# Mutating an antibody Fv against a bacterial transcriptional regulator

Target, a transcriptional regulator from Pseudomonadota (possibly one domain of it): MEALERGQTPDAYFGIGFADLPQLLSTFTPRRWELLKCLSERGPMAVAELARALGRDYKNVHGDIAALSAWMAVARDADGRVSVPWDELDLRVPLQHQAA

Starting Fv: VH: QVQLQQSDAELVKPGASVKISCKASGYTFTQNLIHWVKQKPEQGLEWIGYIFLEAGFTKYNEKFKGKATLTADKSSSTAYMQLNSLTSEDSAVYFCKMQGYGYWGQGTTLTVSS VL: DIVMTQSQKFMSTSLGNRVSVTCKASQNRYNAVAWFQQKPGQSPKTLIYSASNRYSGVPDRFTGSGSGTDFTLTINNVQSEDLAEYFCQQDNGTRLTFGGGTKLEIK

Antibody residues are labelled heavy or light and numbered sequentially along each chain. All others belong to the target.

The site had several patches. Heavy CDR-H2 met target Y13, F14, M72, P85 and W86, with the acidic D87 alongside. Heavy CDR-H1 and CDR-H3 followed target R76 to R81, while the light chain reached target E41, R42 and P44 as well as P85 to D87.

Every structure and every gain, loss or tie described here was computed rather than measured. The baseline is the best design at each point, initially the starting Fv.

## Light N31L

Light N31, in CDR-L1, only grazed target E49. In the N31L variant, predicted recognition of the target was far poorer than in the baseline.

No reliable binding arrangement emerged. So faint a contact does not explain the loss, though asparagine may have supported the loop's shape.

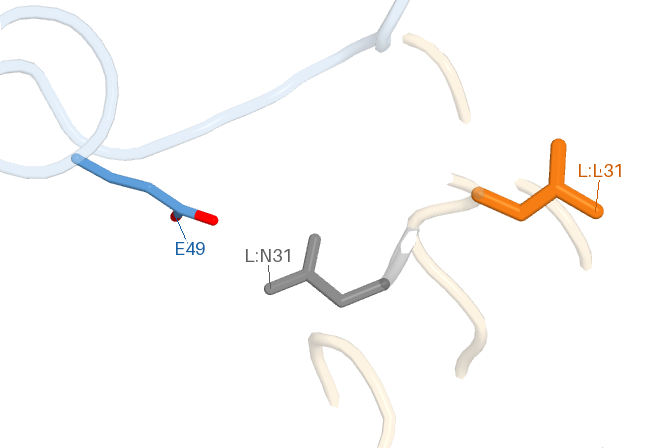
Light N31L overlaid on the baseline pose near target E49, with the old side chain gray, the new one orange and target residues blue. Throughout, dashed lines are the polar contacts of just the one model drawn; a bond that most other predictions lack is treated as absent in the text.

## Heavy G102S

Heavy G102, in CDR-H3, lay at the edge of contact with target D79. The predicted outcome of G102S for engagement of the target was an improvement.

Serine formed a hydrogen bond with D79. A small hydroxyl suits an exposed carboxylate, and probably supplied a partner with little added bulk. This variant became the baseline.

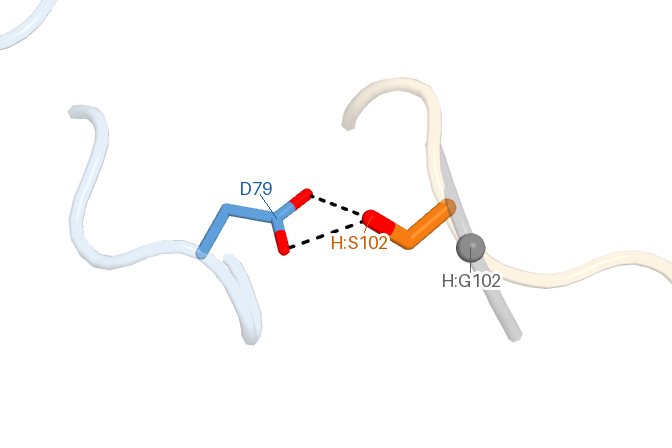
Heavy G102S beside target D79.

## Heavy F57Y, heavy M98D and light D91V

Heavy F57 rested against target E5, A12, F14 and W86. Heavy M98 brushed target A78, and light D91 lay against target P44. For predicted binding, the combination was detrimental.

Y57 kept only W86, V91 retained P44, and D98 sat near target D77. Repulsion between these aspartates and the reduced packing may have outweighed contacts gained elsewhere, including a hydrogen bond from heavy Y103 to target D79.

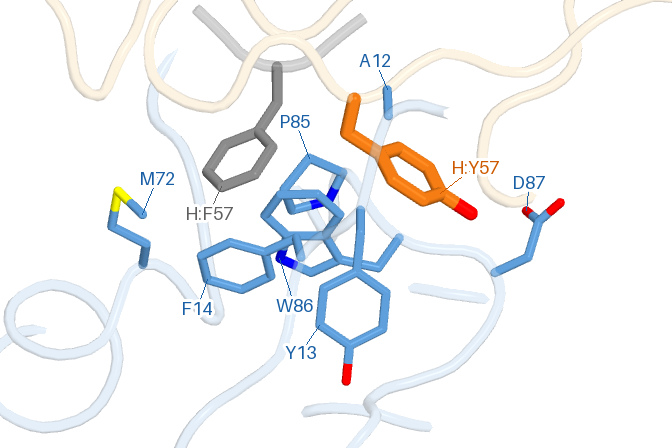
Heavy F57Y with target A12, Y13, F14, M72 and P85 to D87.

## Heavy F52Y, F57Y and K59D

All three sites lay in CDR-H2. Heavy F52 contacted target A75 and W86, heavy F57 also met W86, and heavy K59 formed a salt bridge with target D87. The mutant was expected to bind far less avidly than the baseline.

It could not be placed on the target with confidence. Putting an acid where lysine had paired with D87 was a plausible cause, although the tyrosines may have contributed.

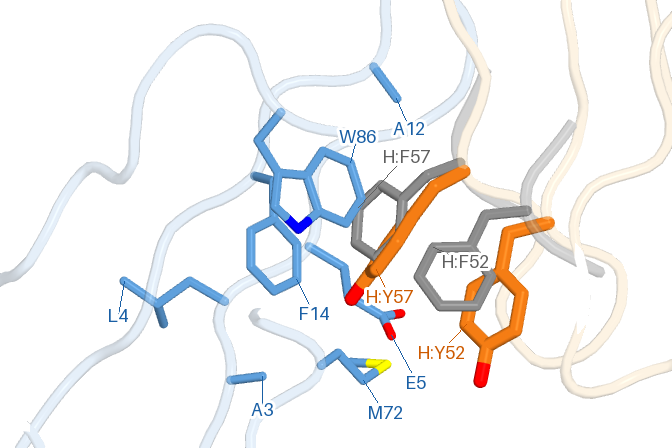
Heavy F57Y and F52Y overlaid on the baseline pose near target E5, A12, F14, M72 and W86.

## Heavy Y27F, heavy S102N and light A32E

Heavy Y27 leaned on target A78, heavy S102 hydrogen-bonded to target D79, and light A32 skimmed target R42. In this variant, predicted recognition was much poorer than in the baseline.

The model found no dependable pose. Glutamate might seem a natural partner for R42, but it and asparagine both needed more room than the residues they replaced. No single mutation could be blamed.

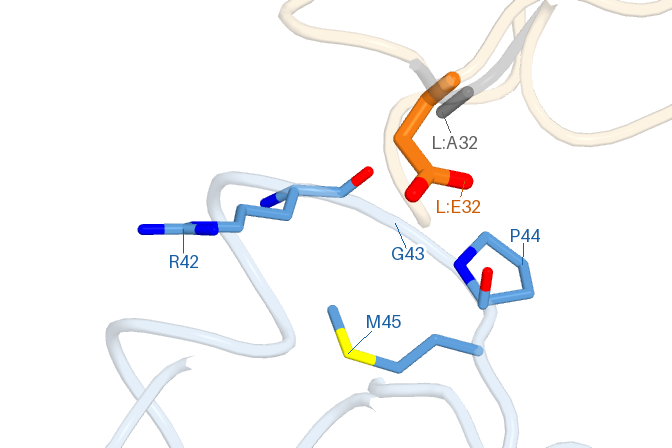
Light A32E overlaid on the baseline pose near target R42, G43, P44 and M45.

## Heavy Y27G, heavy F52L and light G93D

The rings of heavy Y27 and F52 covered target A78 and the A75/W86 patch, respectively. Light G93 lightly touched target P44 and S83 to P85. The computed outcome for engagement was a large loss.

The complex was too uncertain to yield contacts. Removing two rings probably cost packing, and aspartate may have crowded a position where CDR-L3 ran close to the target.

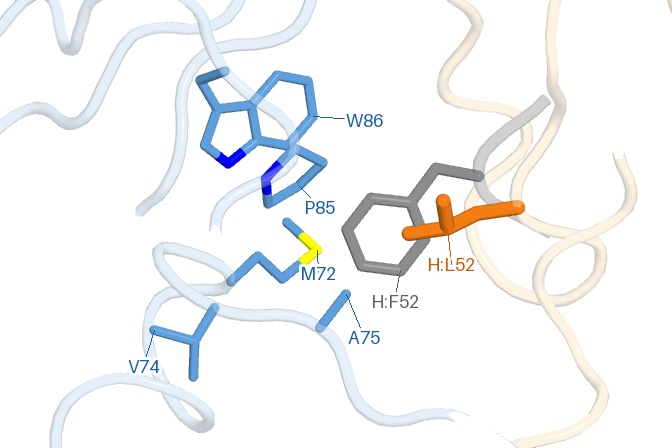
Heavy F52L overlaid on the baseline pose near target M72, V74, A75, P85 and W86.

## Light Y30Q

Light Y30 hydrogen-bonded to target E41 and lay against both E41 and R42. For predicted binding, Y30Q was strongly detrimental.

Glutamine retained only the R42 contact. This lone mutation suggested that polarity was not enough: tyrosine offered both a broad ring for the long target side chains and a hydroxyl placed to reach E41.

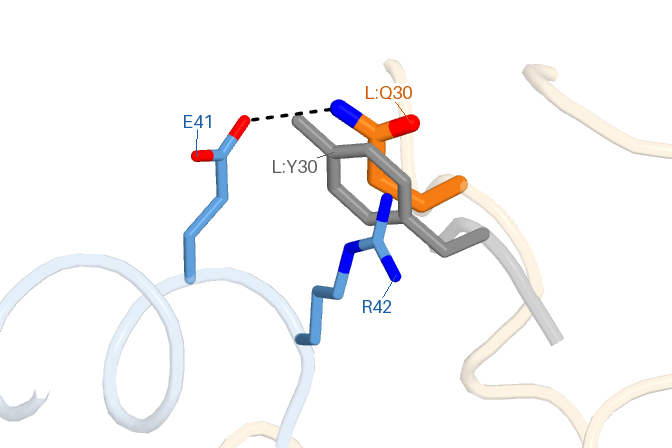
Light Y30Q with target E41 and R42.

## Heavy Y27F, heavy Y50F and light T94I

Heavy Y27 contacted target A78. Heavy Y50 touched target P85 and hydrogen-bonded to its backbone, while light T94 sat against P85 and W86. The mutant was predicted to bind less avidly than the baseline.

F27 made no stable contact, and F50 only grazed P85, without the hydrogen bond. I94 kept its neighbours and added target D87. Each mutation removed a hydroxyl, and that of Y50 had the clearest role, though it was not tested alone.

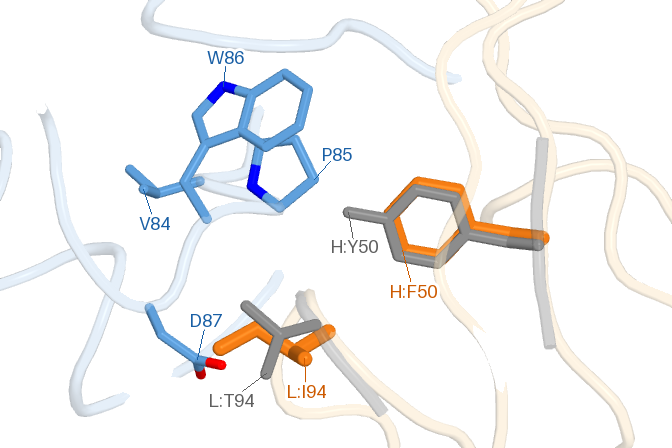
Light T94I and heavy Y50F with target V84, P85, W86 and D87.

## Heavy Y27L, heavy N32F and light Y49D

Heavy Y27 met target A78, heavy N32 met target D77, and light Y49, in the framework, met target R81. In this variant, predicted recognition was about equal to that of the baseline.

L27 preserved the A78 contact, and D49 formed a salt bridge with R81. F32 left D77 and merely brushed target R76, while heavy V2 and F29 gained contacts nearby. Gains and losses may have cancelled, and the baseline was retained.

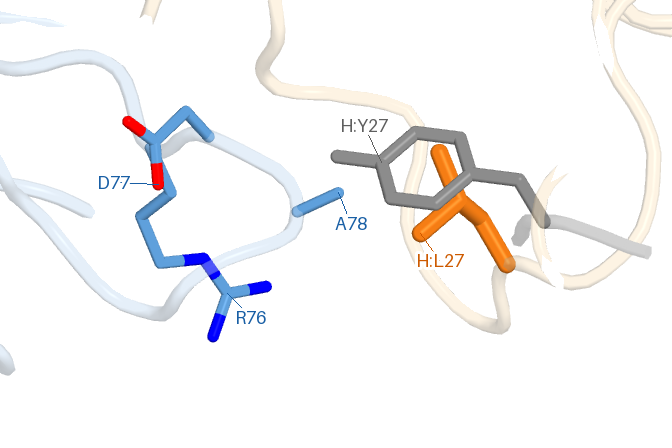
Heavy Y27L with target R76, D77 and A78.

## Heavy Y27A, light N31T and light R95L

Heavy Y27 rested on target A78, light N31 was marginally in reach of target E49, and light R95 formed a salt bridge with target D87. The predicted outcome for engagement was a severe loss.

No credible pose remained. Leucine cannot balance the charge of D87, which offered one explanation, but the other two mutations could also have mattered.

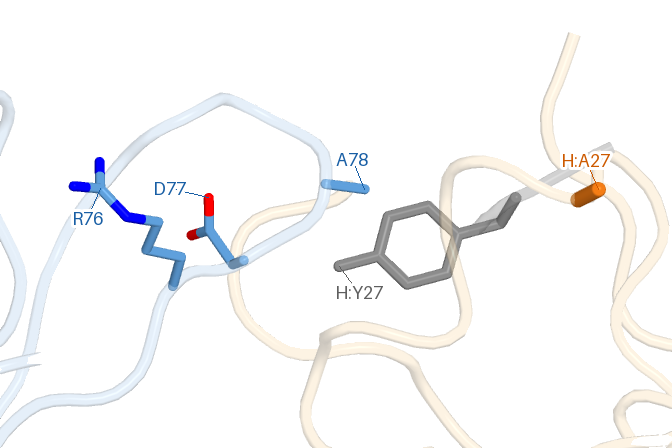
Heavy Y27A overlaid on the baseline pose near target R76, D77 and A78.

## Heavy Q31L, T58K and S102I

Heavy Q31 hydrogen-bonded to the backbones of target S69 and R76, the latter through its own backbone. Heavy T58 grazed target P10 and D11, and heavy S102 bonded to target D79. For modelled binding, the set was highly detrimental.

The Fv's placement became unreliable. Leucine and isoleucine side chains cannot form hydrogen bonds, so polar target groups may have lost their partners. The lysine's share was unknown.

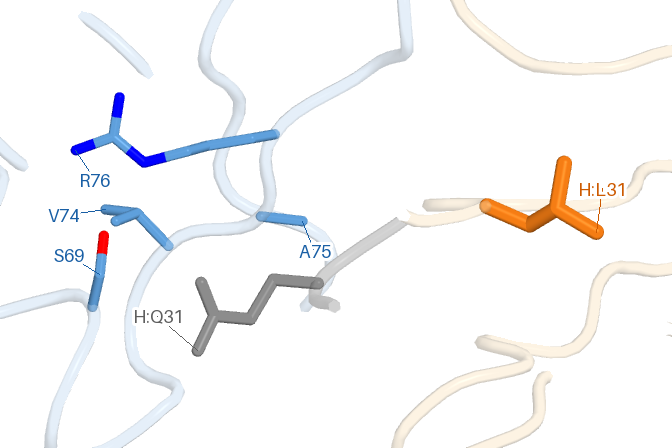
Heavy Q31L overlaid on the baseline pose near target S69, V74, A75 and R76.

## Light N31Q, Y49P and G93S

Light N31 skimmed target E49, light Y49 lay against target R81, and light G93 passed close to target P44 and S83 to P85. The mutant was expected to bind less avidly than the baseline.

Q31 had no lasting contact, P49 still met R81, and S93 made only glancing contacts. Despite gains in CDR-H2, heavy Y27 lost target A78, heavy Q31 lost its bond to target R76, and light T94 lost target W86. These scattered changes suggested a subtly altered fit.

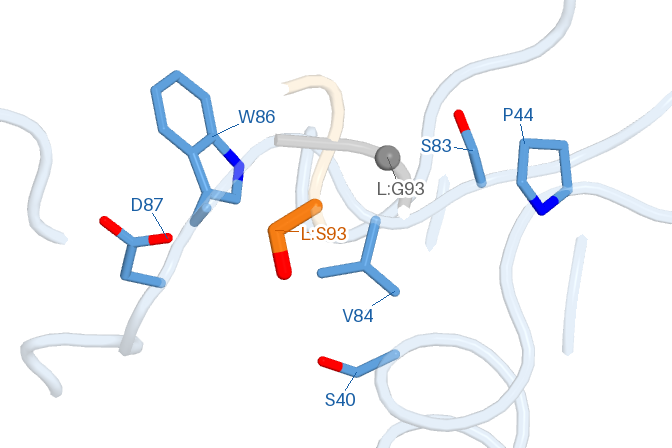
Light G93S with target S40, P44, S83, V84, W86 and D87.

## Heavy F52W, heavy F57Y and light N92K

Heavy F52 contacted target A75 and W86, and heavy F57 contacted target E5, A12, F14 and W86. Light N92 brushed target S40, G43, P44 and V84. In this variant, predicted recognition was improved over the baseline.

W52 spread across target M72, A75, P85 and W86, Y57 met A12, Y13 and W86, and K92 formed a salt bridge with target E41. Heavy Q99 gained a backbone hydrogen bond with target A78, although heavy Q31 lost its bond to target R76 and heavy K65 its salt bridge with target D11.

Broader nonpolar coverage and the new charge pair were plausible reasons, but neither was isolated, and F57Y had also appeared in two poorer variants. All three mutations entered the baseline.

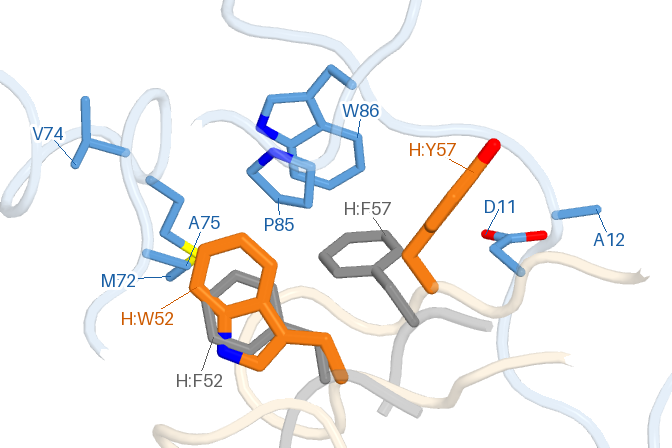
Heavy F57Y and F52W with target D11, A12, M72, V74, A75, P85 and W86.

## Heavy Y101P

Heavy Y101 lay against target D79 and R81, and its backbone hydrogen-bonded to D79. The predicted outcome of Y101P for engagement was a large loss.

Proline still touched D79, but the hydrogen bond and the R81 contact disappeared. The pose shifted, rearranging contacts in CDR-H2 as well. Proline lacks both a backbone NH and an aromatic ring, which probably undermined this anchor.

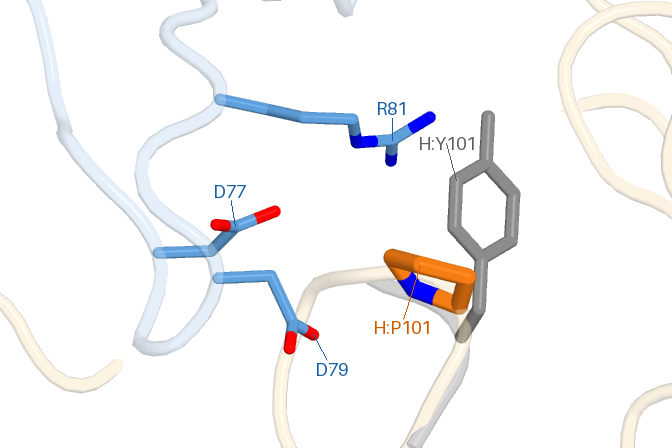
Heavy Y101P with target D77, D79 and R81.

## Heavy E54W

Heavy E54, in CDR-H2, rested against target M72. For predicted binding, E54W was detrimental.

Tryptophan also met M72 but found no new partner, and light T94 lost target W86 and D87. Although methionine often suits an aromatic neighbour, the extra bulk may have disturbed the fit elsewhere.

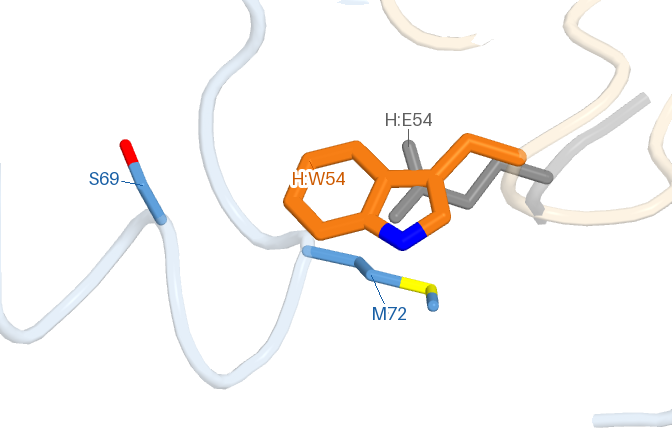
Heavy E54W with target S69 and M72.

## Heavy N32A

Heavy N32, in CDR-H1, sat against target D77. The N32A mutant was predicted to bind less avidly than the baseline.

Alanine made no persistent contact. The backbone bond between heavy Q99 and target A78 also vanished, as did the salt bridge between light K92 and target E41. Asparagine may have helped seat the Fv, though the earlier tie involving N32F suggested that other changes could compensate.

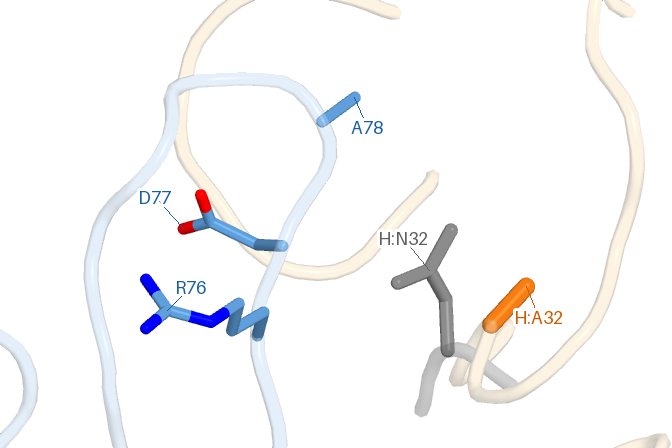
Heavy N32A with target R76, D77 and A78.

## The resulting design and what the target favors

The best design carried heavy F52W, F57Y and G102S with light N92K. Its predicted binding was far better than that of the starting Fv, and its interface was modelled with moderate confidence.

Final Fv: VH: QVQLQQSDAELVKPGASVKISCKASGYTFTQNLIHWVKQKPEQGLEWIGYIWLEAGYTKYNEKFKGKATLTADKSSSTAYMQLNSLTSEDSAVYFCKMQGYSYWGQGTTLTVSS VL: DIVMTQSQKFMSTSLGNRVSVTCKASQNRYNAVAWFQQKPGQSPKTLIYSASNRYSGVPDRFTGSGSGTDFTLTINNVQSEDLAEYFCQQDKGTRLTFGGGTKLEIK

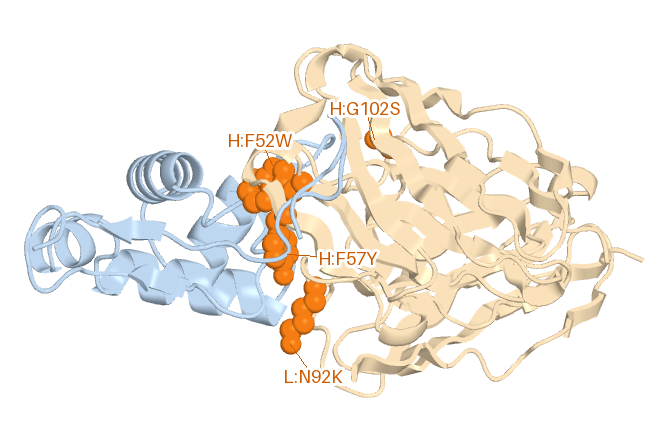
The whole final complex, with the target pale blue, the binder pale orange and side chains that differ from the start as orange spheres.

The predictions favored aromatic coverage of the target's nonpolar patch, with heavy W52 over M72, A75, P85 and W86, and heavy Y57 beside it. Heavy Y50 added a hydroxyl for the backbone of target P85.

Around that patch, they favored hydrogen-bond donors and positive charges facing the target's acids. Target D79 took the small hydroxyl of heavy S102 and the backbone of heavy Y101, while D77 took heavy N32. Target E41 paired with light Y30 and K92, and D87 with heavy K59. Single mutations gave the clearest evidence, supporting heavy S102, Y101 and N32 and light Y30 and N31.

The predictions disfavored proline at heavy 101, tryptophan at heavy 54, alanine at heavy 32, glutamine at light 30 and leucine at light 31. With less certainty, because the mutations came in groups, they also argued against placing acids near target D77 or D87, removing the basic residues at heavy 59 or light 95, and enlarging heavy S102 or light G93.